Reviewing a nanobody against an HTH cro/C1-type domain: the interface and its mutations

A glutamate on a helix, with a phenylalanine one turn before it and a valine one turn after, is the most distinctive feature of this site: an acid set in a greasy stripe. The target is an HTH cro/C1-type domain-containing protein from an unclassified Elusimicrobiota bacterium, and the sequence shown may be one domain of it. Domains of this family typically bind DNA. The binder is a nanobody. Poses and outcomes alike were computed, not measured; they are likely but unverified.

Target sequence: MNKYKTLKQHIREELKNPEFKKEFDKEDFFVRVAVQIANERQKQHLTQKELAKKLHTTQQVISRIEQGNQNVTIGLIERIAEVFGKRPTLKFN

Starting nanobody: QVQLVESGGGSAQPGGSLRLSCAVSGSIFRIIALGWFRQAPGKQRELVARITRRGGETNYADSVKGRFTISRDNGWNTVYLQSNSLKPEDSAVYYCNVYAYDREDLILRDYWGQGTQVTVSS

Here is the predicted structure of the unmutated complex.
């Protein structure tokens, strides 16, 4: 157990525990959604302020969404995707 | 650019205490976990303690359970290791480690500090 050289490696072993995995996967899902939104915004060369303007919201709301600190409704995801010119899809893996 | 700076190392007597700190700065998007590792001469680097962002769950090496406590500030800009009842075998270079998404490229990486020496006299 103490032979792991990084937190990544240690967490990978902890994920074999179903209780740890359940809590970790909740965090991972919210972060993955936030990262995808931030990635697409950056790819389209939009600032958070510019995205907020297109969505008729504030920069602070966009910041919280991209930090994974706010639940994003399916309706809001659709509006964000519309701004990006993309069609969102849901996959279960 | 992410930087981790450890402090609070030094010399201690057996049974003494040290409080290690690690200041986390730079372009972090989201921290997943914070931790402390240590490496004594001739030994492999080992996990001492880690704390997860979600739930604040802690995990400790068996050799430090009940003696060391990992904690962090409310903003997740600093992680601490309160090291009590120190023993000569606790002597090592202690490294701060952050597992986090980088703000600039949004890639999940381990980040490391330069280390701080803890020496417990025999």
């Amino acid at each position: 157990m103490n032979k792991y050289k990084t937190l990544k490696q240690h967490i990978r072993e902890e994920l074999k525990n179903p209780e740890f995995k359940k809590e970790f996967d909740k965090e991972d899902f919210f972060v993955r959604v936030a990262v995808q939104i931030a990635n697409e915004r950056q790819k389209q060369h939009l600032t958070q302020k510019e995205l907020a303007k297109k969505l008729h919201t504030t920069q602070q709301v966009i910041s919280r969404i991209e930090q994974g600190n706010q639940n994003v409704t399916i309706g809001l995801i659709e509006r964000i995707a519309e701004v990006f010119g993309k069609r969102p899809t849901l996959k279960f893996n | 650019q992410v930087q981790l700076v450890e402090s609070g190392g030094g010399s201690a007597q057996p049974g003494g205490s040290l409080r290690l700190s690690c200041a986390v700065s730079g372009s972090i998007f989201r921290i997943i976990a914070l931790g402390w590792f240590r490496q004594a001469p001739g030994k492999q680097r080992e996990l001492v303690a880690r704390i997860t962002r979600r739930g604040g769950e802690t995990n400790y090496a068996d050799s430090v359970k009940g003696r060391f406590t990992i904690s962090r500030d409310n903003g997740w800009n600093t992680v601490y290791l309160q090291s009590n009842s120190l023993k000569p075998e606790d002597s090592a270079v202690y490294y701060c480690n952050v597992y986090a998404y980088d703000r600039e490229d949004l890639i999940l990486r381990d980040y490391w500090g330069q280390g701080t020496q803890v020496t417990v006299s025999s």

The glutamate is Glu27, between Phe24 and Val31. In the starting model, the binder's Arg30 (CDR1) and Arg54 (CDR2) both formed salt bridges with it. Binder Tyr101 and Leu106 (CDR3) lay against target Val35, further along the stripe. A second patch centered on target Leu7, which met binder Arg50, Asn97, Tyr99 and the framework residue Phe37. This design was the first incumbent.

1. The mutations were Y99R, Y101Q and E104P, all in CDR3. Tyr99 had packed against target Leu7, Lys8 and Ile11, and Tyr101 against Val31 and Val35, while Glu104 only brushed Gln42. The variant was much less likely to bind, by the model, and the incumbent stayed. No reliable new pose emerged. Arg99 would probably have been repelled by Lys8, though the mutations cannot be separated.

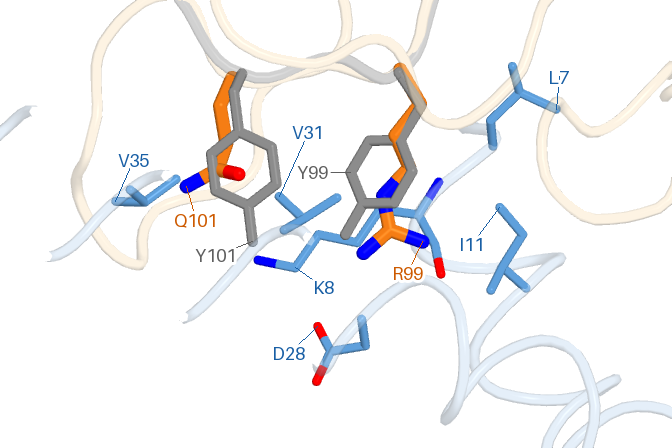
Close-up of Y99R and Y101Q laid onto the earlier pose, with old side chains gray, new ones orange, and target Leu7, Lys8, Ile11, Asp28, Val31 and Val35 blue. Throughout, dashed lines are the polar contacts of just the one model drawn; only those that persist from model to model count as bonds in the text.

2. R30K and G35P (CDR1) were combined with N97D (CDR3). Arg30 had bridged to Glu27, packed on Val31 and hydrogen-bonded to Asn69 and the backbone of Gln67. Gly35 sat lightly near Leu7, and Asn97 packed there and bonded to its backbone. Predicted binding was far weaker, so the incumbent was kept. The new contacts could not be trusted. Lysine keeps the positive charge, so charge loss at position 30 is an unlikely cause; the rest is unresolved.

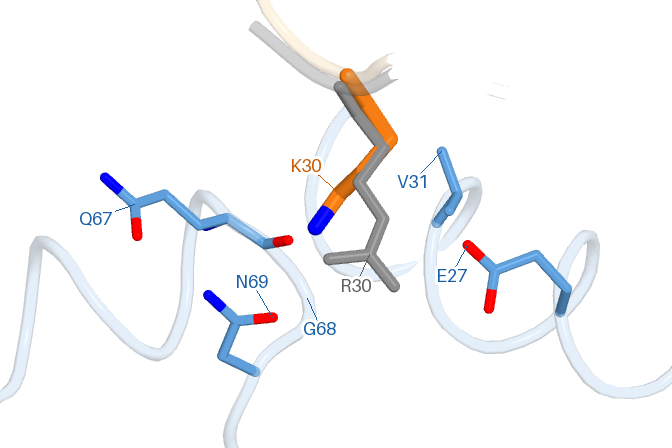
Close-up of R30K laid onto the earlier pose, with target Glu27, Val31, Gln67, Gly68 and Asn69.

3. The mutations R30N (CDR1), R54Y (CDR2) and E104S (CDR3) replaced both partners of Glu27 and the glutamate near Gln42. Computed binding was essentially unchanged, and the incumbent stood. Asn30 packed on Val31 and bonded to the backbone of Glu66, while Tyr54 spread over Glu23, Phe24, Glu27 and Asp28. Binder Arg53 newly packed on Val31 and bonded to the backbones of Gln67 and Gly68. These gains plausibly offset the lost salt bridges.

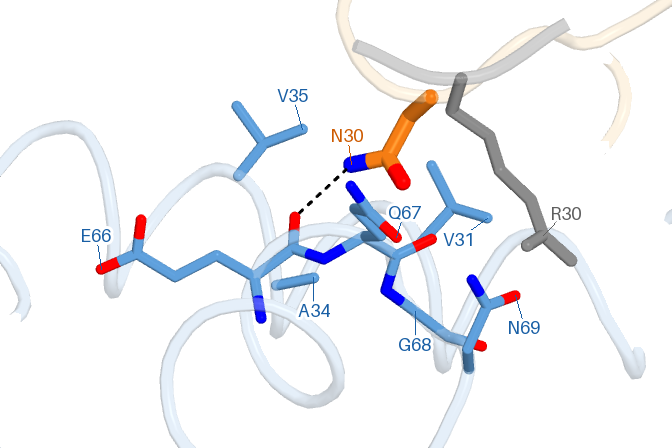
Close-up of R30N, with target Val31, Ala34, Val35, Glu66, Gln67, Gly68 and Asn69.

4. L34W and G35L (CDR1) were tried with T52I (CDR2). Leu34 and Gly35 had lain lightly near target Leu7, and Thr52 near Phe20. The trio was computed to be strongly unfavorable, and the incumbent remained. The model settled on no dependable arrangement. Added bulk at closely fitted positions is a likely reason, but the blame cannot be divided.

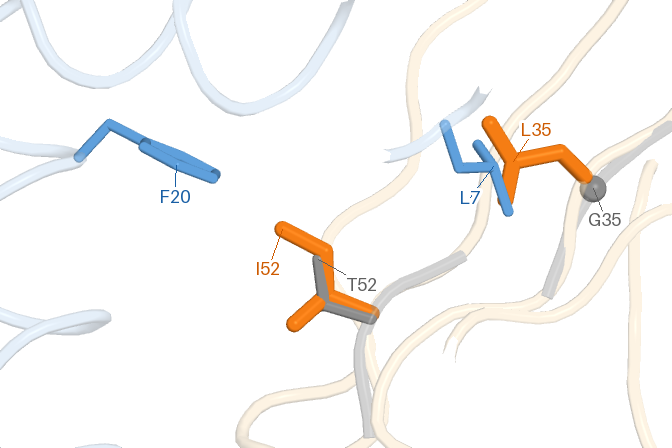
Close-up of T52I and G35L laid onto the earlier pose, with target Leu7 and Phe20.

5. R50Y and N59S (CDR2) were joined by Y101P (CDR3). Arg50 had packed on Leu7 and bridged to Glu14; Asn59 grazed His10 and Glu14; Tyr101 covered Val31 and Val35. The combination was predicted to destabilize the complex, and the incumbent was retained. Its contacts were too uncertain to read. Tyrosine cannot replace the charge that arginine offers Glu14, which may have contributed.

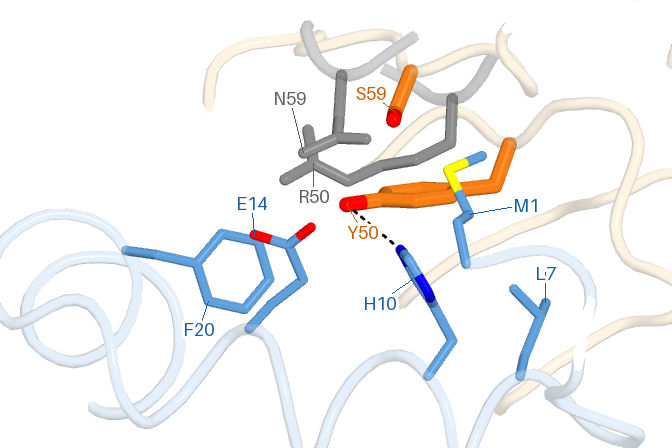
Close-up of R50Y and N59S, with target Met1, Leu7, His10, Glu14 and Phe20.

6. This trial combined F29I (CDR1), N59S (CDR2) and D105E (CDR3). Phe29 had packed on Val35 and Glu66, Asn59 had light contact with His10 and Glu14, and Asp105 had no steady partner. The variant was less likely to bind, by the model, leaving the incumbent in place. Its interface was poorly defined. Isoleucine offers no aromatic face to Val35 and Glu66, a possible part of the loss.

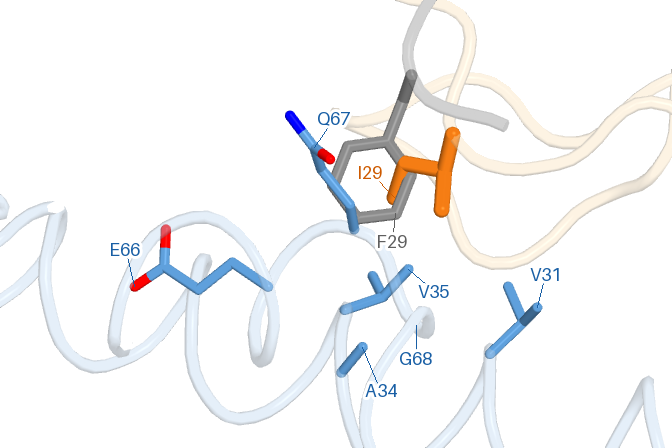
Close-up of F29I, with target Val31, Ala34, Val35, Glu66, Gln67 and Gly68.

7. I32N (CDR1), R54A (CDR2) and Y99R (CDR3) were made together. Ile32 had packed on Phe24, Arg54 had packed on and bridged to Glu27, and Tyr99 had covered Leu7, Lys8 and Ile11. Predicted binding fell sharply, and the incumbent was unchanged. No new contact could be assigned with confidence. A polar group facing Phe24 and an arginine facing Lys8 both look unsuitable, but neither was isolated.

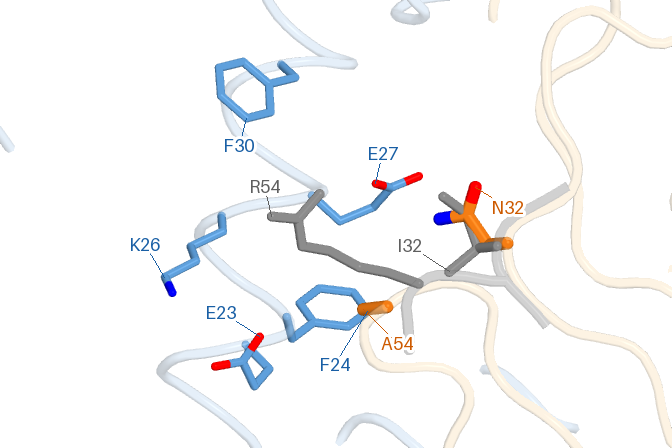
Close-up of R54A and I32N laid onto the earlier pose, with target Glu23, Phe24, Lys26, Glu27 and Phe30.

8. R30W was made alone in CDR1, replacing the arginine that bridged to Glu27, packed on Val31 and bonded to Asn69 and the backbone of Gln67. By the model, the complex was about as likely to form as before, and the incumbent stayed. Trp30 packed on Val31 and Gln67. Its broad aromatic surface probably compensated for the lost charge pairing.

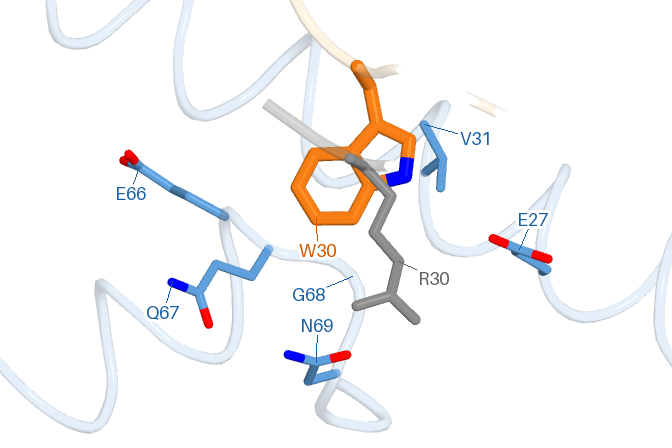
Close-up of R30W, with target Glu27, Val31, Glu66, Gln67, Gly68 and Asn69.

9. D105G altered a CDR3 residue that had no steady contact with the target. It was computed to be neutral, and the incumbent was kept. Gly105 also touched nothing consistently, although the Arg54 salt bridge with Glu27 and the packing of framework Trp112 on Lys5 disappeared from the pose. A side chain without a partner has little to lose, which fits the outcome.

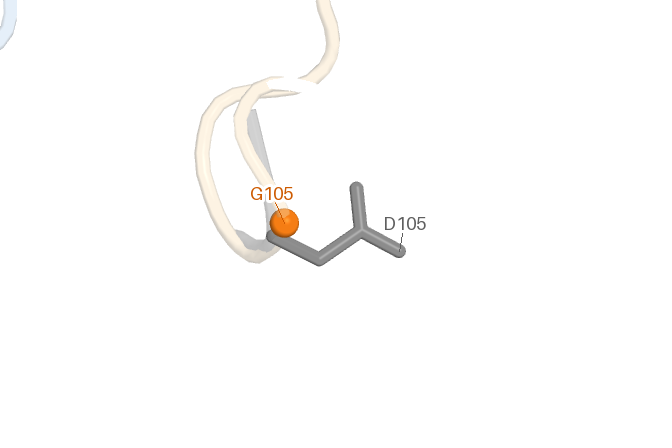
Close-up of D105G, with the old binder laid onto the new pose and no target residue near enough to be drawn.

10. A33R, another single mutation, fell in CDR1, where Ala33 sat lightly near target Leu7 and Ile11. It was predicted to destabilize the complex severely, and the incumbent held. The modelled pose was not dependable. A long, charged side chain is probably a poor match for this greasy spot.

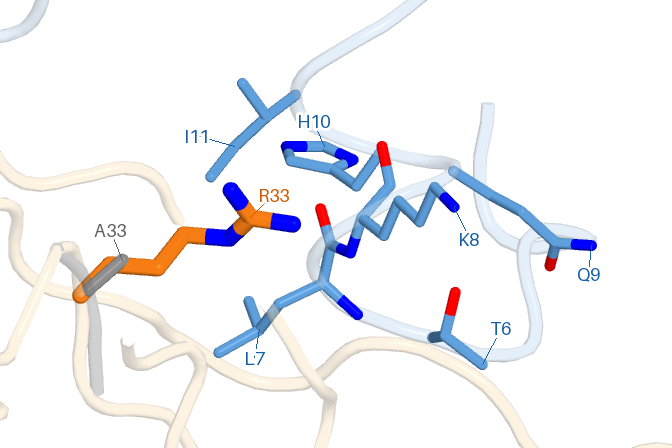
Close-up of A33R laid onto the earlier pose, with target Thr6, Leu7, Lys8, Gln9, His10 and Ile11.

11. R30W returned, now with its CDR1 neighbor I31Q. Arg30 still had its contacts with Glu27, Val31, Gln67 and Asn69; Ile31 had no steady contact. Predicted binding was stronger, and the pair became the new incumbent. Trp30 now packed on Val35 and Ala38 and bonded to the backbone of Glu66, Arg53 bonded to the backbone of Gln67, and Leu106 reached Gln36. Phe29 lost its packing on Val35. Because R30W alone was neutral, the gain belongs to the pair; Gln31 itself touched nothing steadily, so its role is unexplained.

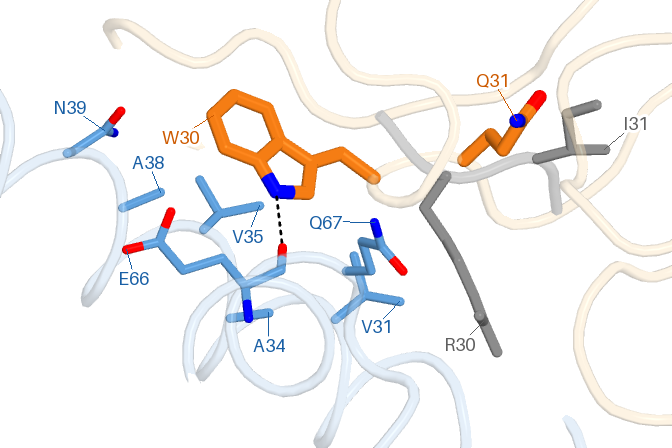
Close-up of R30W and I31Q, with target Val31, Ala34, Val35, Ala38, Asn39, Glu66 and Gln67.

12. E57S changed a CDR2 residue that only grazed Phe20. The model saw no meaningful difference, so the incumbent was not replaced. Ser57 had no steady contact. The glutamate had contributed little here, consistent with the small effect.

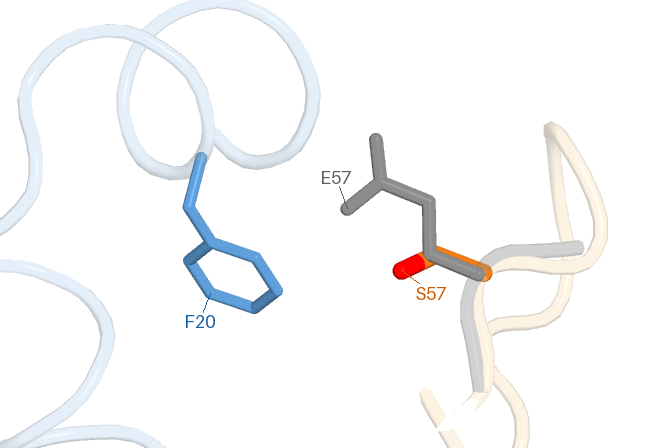
Close-up of E57S, with target Phe20.

13. Y101I was made alone in CDR3. In the incumbent, Tyr101 hydrogen-bonded to Asp28 and packed on Asp28, Val31, Arg32 and Val35. The mutation was computed to be favorable and was carried forward in a new incumbent. Ile101 packed on Val31 and Arg32 only. Tyr99 gained packing on Phe24 and the backbone of Leu106 bonded to Arg32, while Asn97 lost its bond to the backbone of Leu7. This mixture does not clearly explain the improvement.

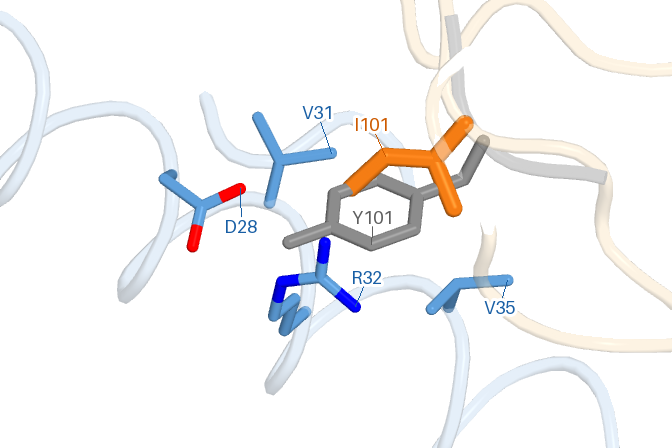
Close-up of Y101I, with target Asp28, Val31, Arg32 and Val35.

14. N97Y and Y99A were paired in CDR3. Asn97 had packed on Leu7, and Tyr99 on Leu7, Lys8, Ile11 and Phe24. The pair was much less likely to bind, by the model, and the incumbent remained. Its contacts could not be resolved. Alanine gives up the aromatic surface that covered this patch, a probable contributor alongside the bulkier residue at 97.

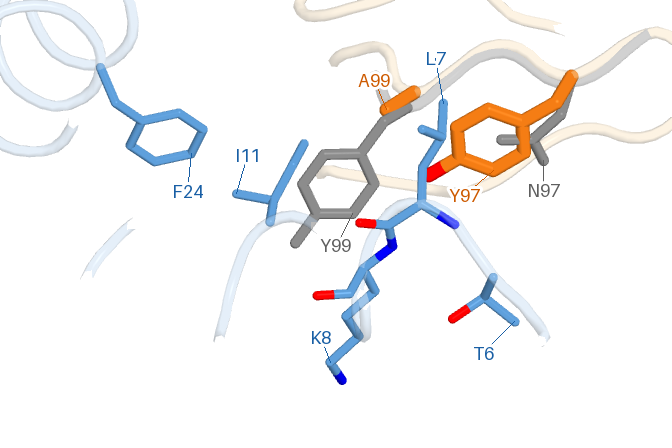
Close-up of Y99A and N97Y laid onto the earlier pose, with target Thr6, Leu7, Lys8, Ile11 and Phe24.

15. S27G (CDR1), R54G (CDR2) and I101Y (CDR3) came together, the last restoring the original tyrosine. Ser27 had no steady contact, Arg54 packed on Glu27 and Phe30 and bridged to Glu27, and Ile101 packed on Val31 and Arg32. The trio was predicted to stabilize the complex and became the new incumbent. Tyr101 bonded to Asp28 and Arg32 and packed on both, as well as on Val31 and Val35. Gly54 made only light contact, Asn97 regained its bond to the Leu7 backbone, and Glu104 packed on Asn39. Tyrosine's mix of ring and hydroxyl suits these neighbors, but no single mutation can claim the gain.

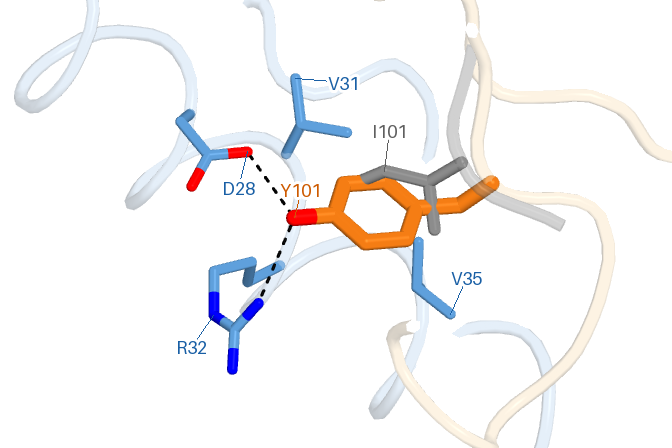
Close-up of I101Y, with target Asp28, Val31, Arg32 and Val35.

16. A33I (CDR1) was combined with G55W (CDR2). Ala33 sat near Leu7 and Ile11, and Gly55 near Phe20, Glu23 and Phe24, all lightly. Computed binding was about level, and the incumbent stayed. Ile33 packed on Leu7, Ile11 and Phe24, and Trp55 on Phe20, Glu23, Phe24 and Glu27. However, Arg53 no longer packed on Val31, Asn97 lost its backbone bond to Leu7, and binder Glu57 came near Glu14, a like charge. Those costs may have cancelled the added greasy contact.

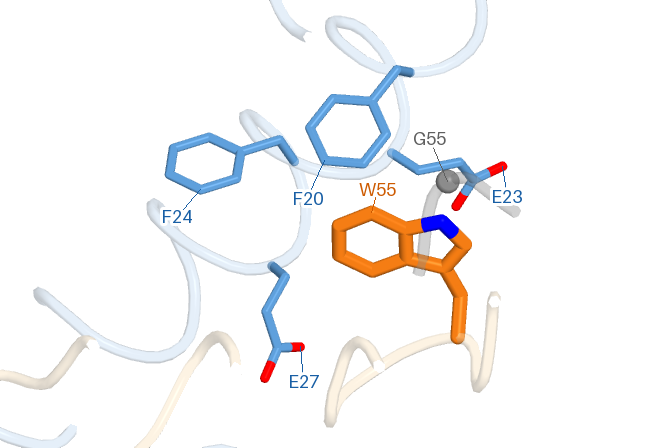
Close-up of G55W, with the old binder laid onto the new pose and target Phe20, Glu23, Phe24 and Glu27.

17. L34T (CDR1), G54L (CDR2) and E104D (CDR3) were tried together. Leu34 lay lightly near Leu7, Gly54 near Phe20, Glu23, Phe24 and Glu27, and Glu104 packed on Asn39 and bridged to Lys43. Predicted binding was weaker, so the incumbent was kept. Asp104 retained both Glu104 contacts, and Leu54 packed on Glu27. Arg53, however, lost its packing on Val31 and its bond to Asn69. That loss may matter, though its cause was not isolated.

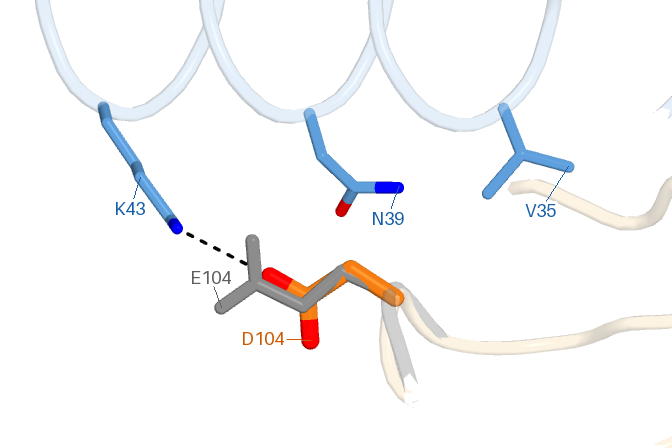
Close-up of E104D, with target Val35, Asn39 and Lys43.

18. E104R and L106W were made in CDR3. Glu104 had packed on Asn39 and bridged to Lys43; Leu106 had packed on Arg32, Val35 and Gln36. The pair was computed to be highly unfavorable, and the incumbent stood. Arg104 found no steady contact, while Trp106 packed on Val35, Gln36 and Asn39. Tyr101 lost its bond to Arg32. Placing arginine near Lys43 replaces attraction with likely repulsion, though the tryptophan may share the blame.

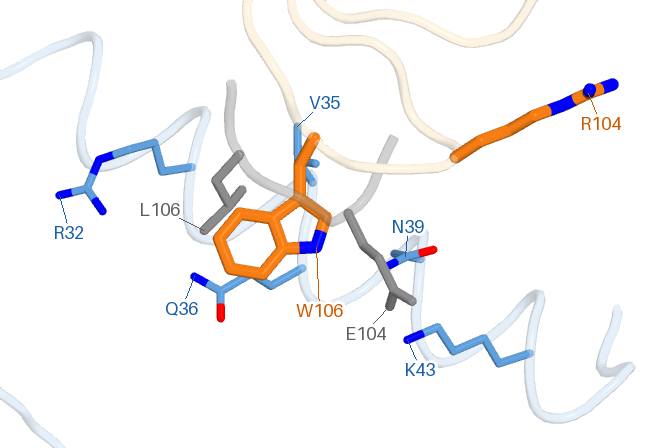
Close-up of L106W and E104R, with target Arg32, Val35, Gln36, Asn39 and Lys43.

19. T52V was made alone in CDR2, where Thr52 lay lightly near Ile11 and Phe20. The mutation made binding less likely, by the model, and did not displace the incumbent. Val52 actually packed on Ile11, Phe20 and Phe24. The contacts therefore do not explain the loss.

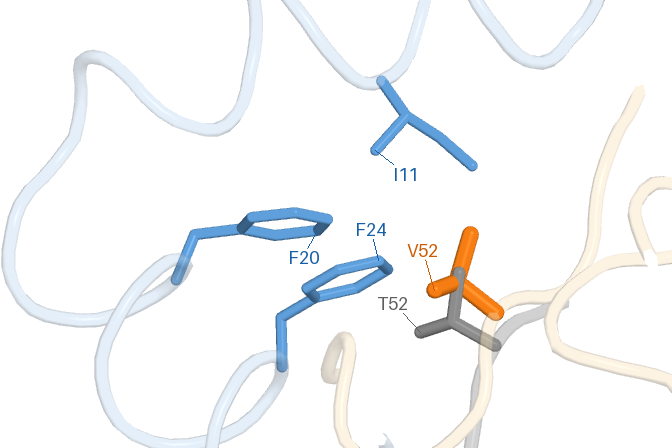
Close-up of T52V, with target Ile11, Phe20 and Phe24.

The overall best was the design from trial 15, predicted to bind far more strongly than the start. It differs by S27G, R30W, I31Q and R54G, with Tyr101 back in place.

Final nanobody: QVQLVESGGGSAQPGGSLRLSCAVSGGIFWQIALGWFRQAPGKQRELVARITRGGGETNYADSVKGRFTISRDNGWNTVYLQSNSLKPEDSAVYYCNVYAYDREDLILRDYWGQGTQVTVSS

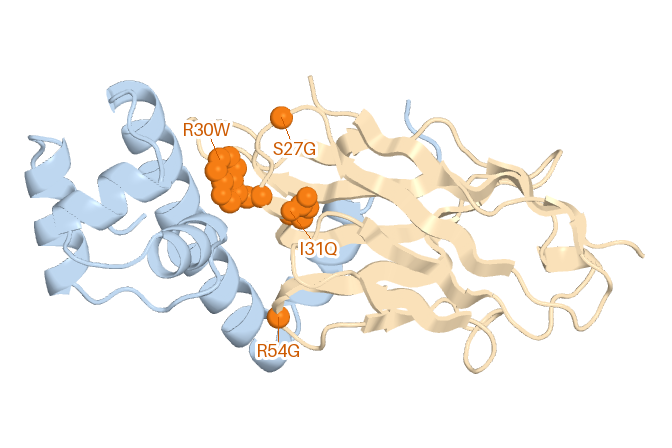
The whole final complex, with the target pale blue, the binder pale orange, and the side chains that differ from the start shown as orange spheres.

For this target, the predictions favor a binder that covers the stripe from Phe24 to Ala38 with greasy and aromatic side chains. Trp30 serves there when paired with Gln31, beside Ile32 and Leu106. Position 101 favors a side chain that can pack on Val31: both tyrosine and isoleucine appeared in improved designs, while glutamine and proline appeared only in poor combinations. Around Leu7, the model favors keeping Tyr99 and Asn97, since every combination that changed either was far worse.

Charge is best matched locally. Arg50 faces Glu14, and an acid at 104 can pair with Lys43. Arg53 can pack on Glu27 and Val31 while bonding to Asn69 and the Gln67 backbone, which may be why Arg54 proved dispensable in the final combination.

The predictions advise against arginine at 33, and probably at 99 or 104, where the target offers greasy surface or lysine. They also favor keeping Thr52, since valine alone weakened predicted binding despite fuller packing. Positions 57 and 105 look tolerant of the single changes tried. Verdicts on 29, 34, 35 and 59 remain tentative, because those mutations were only ever tested in company.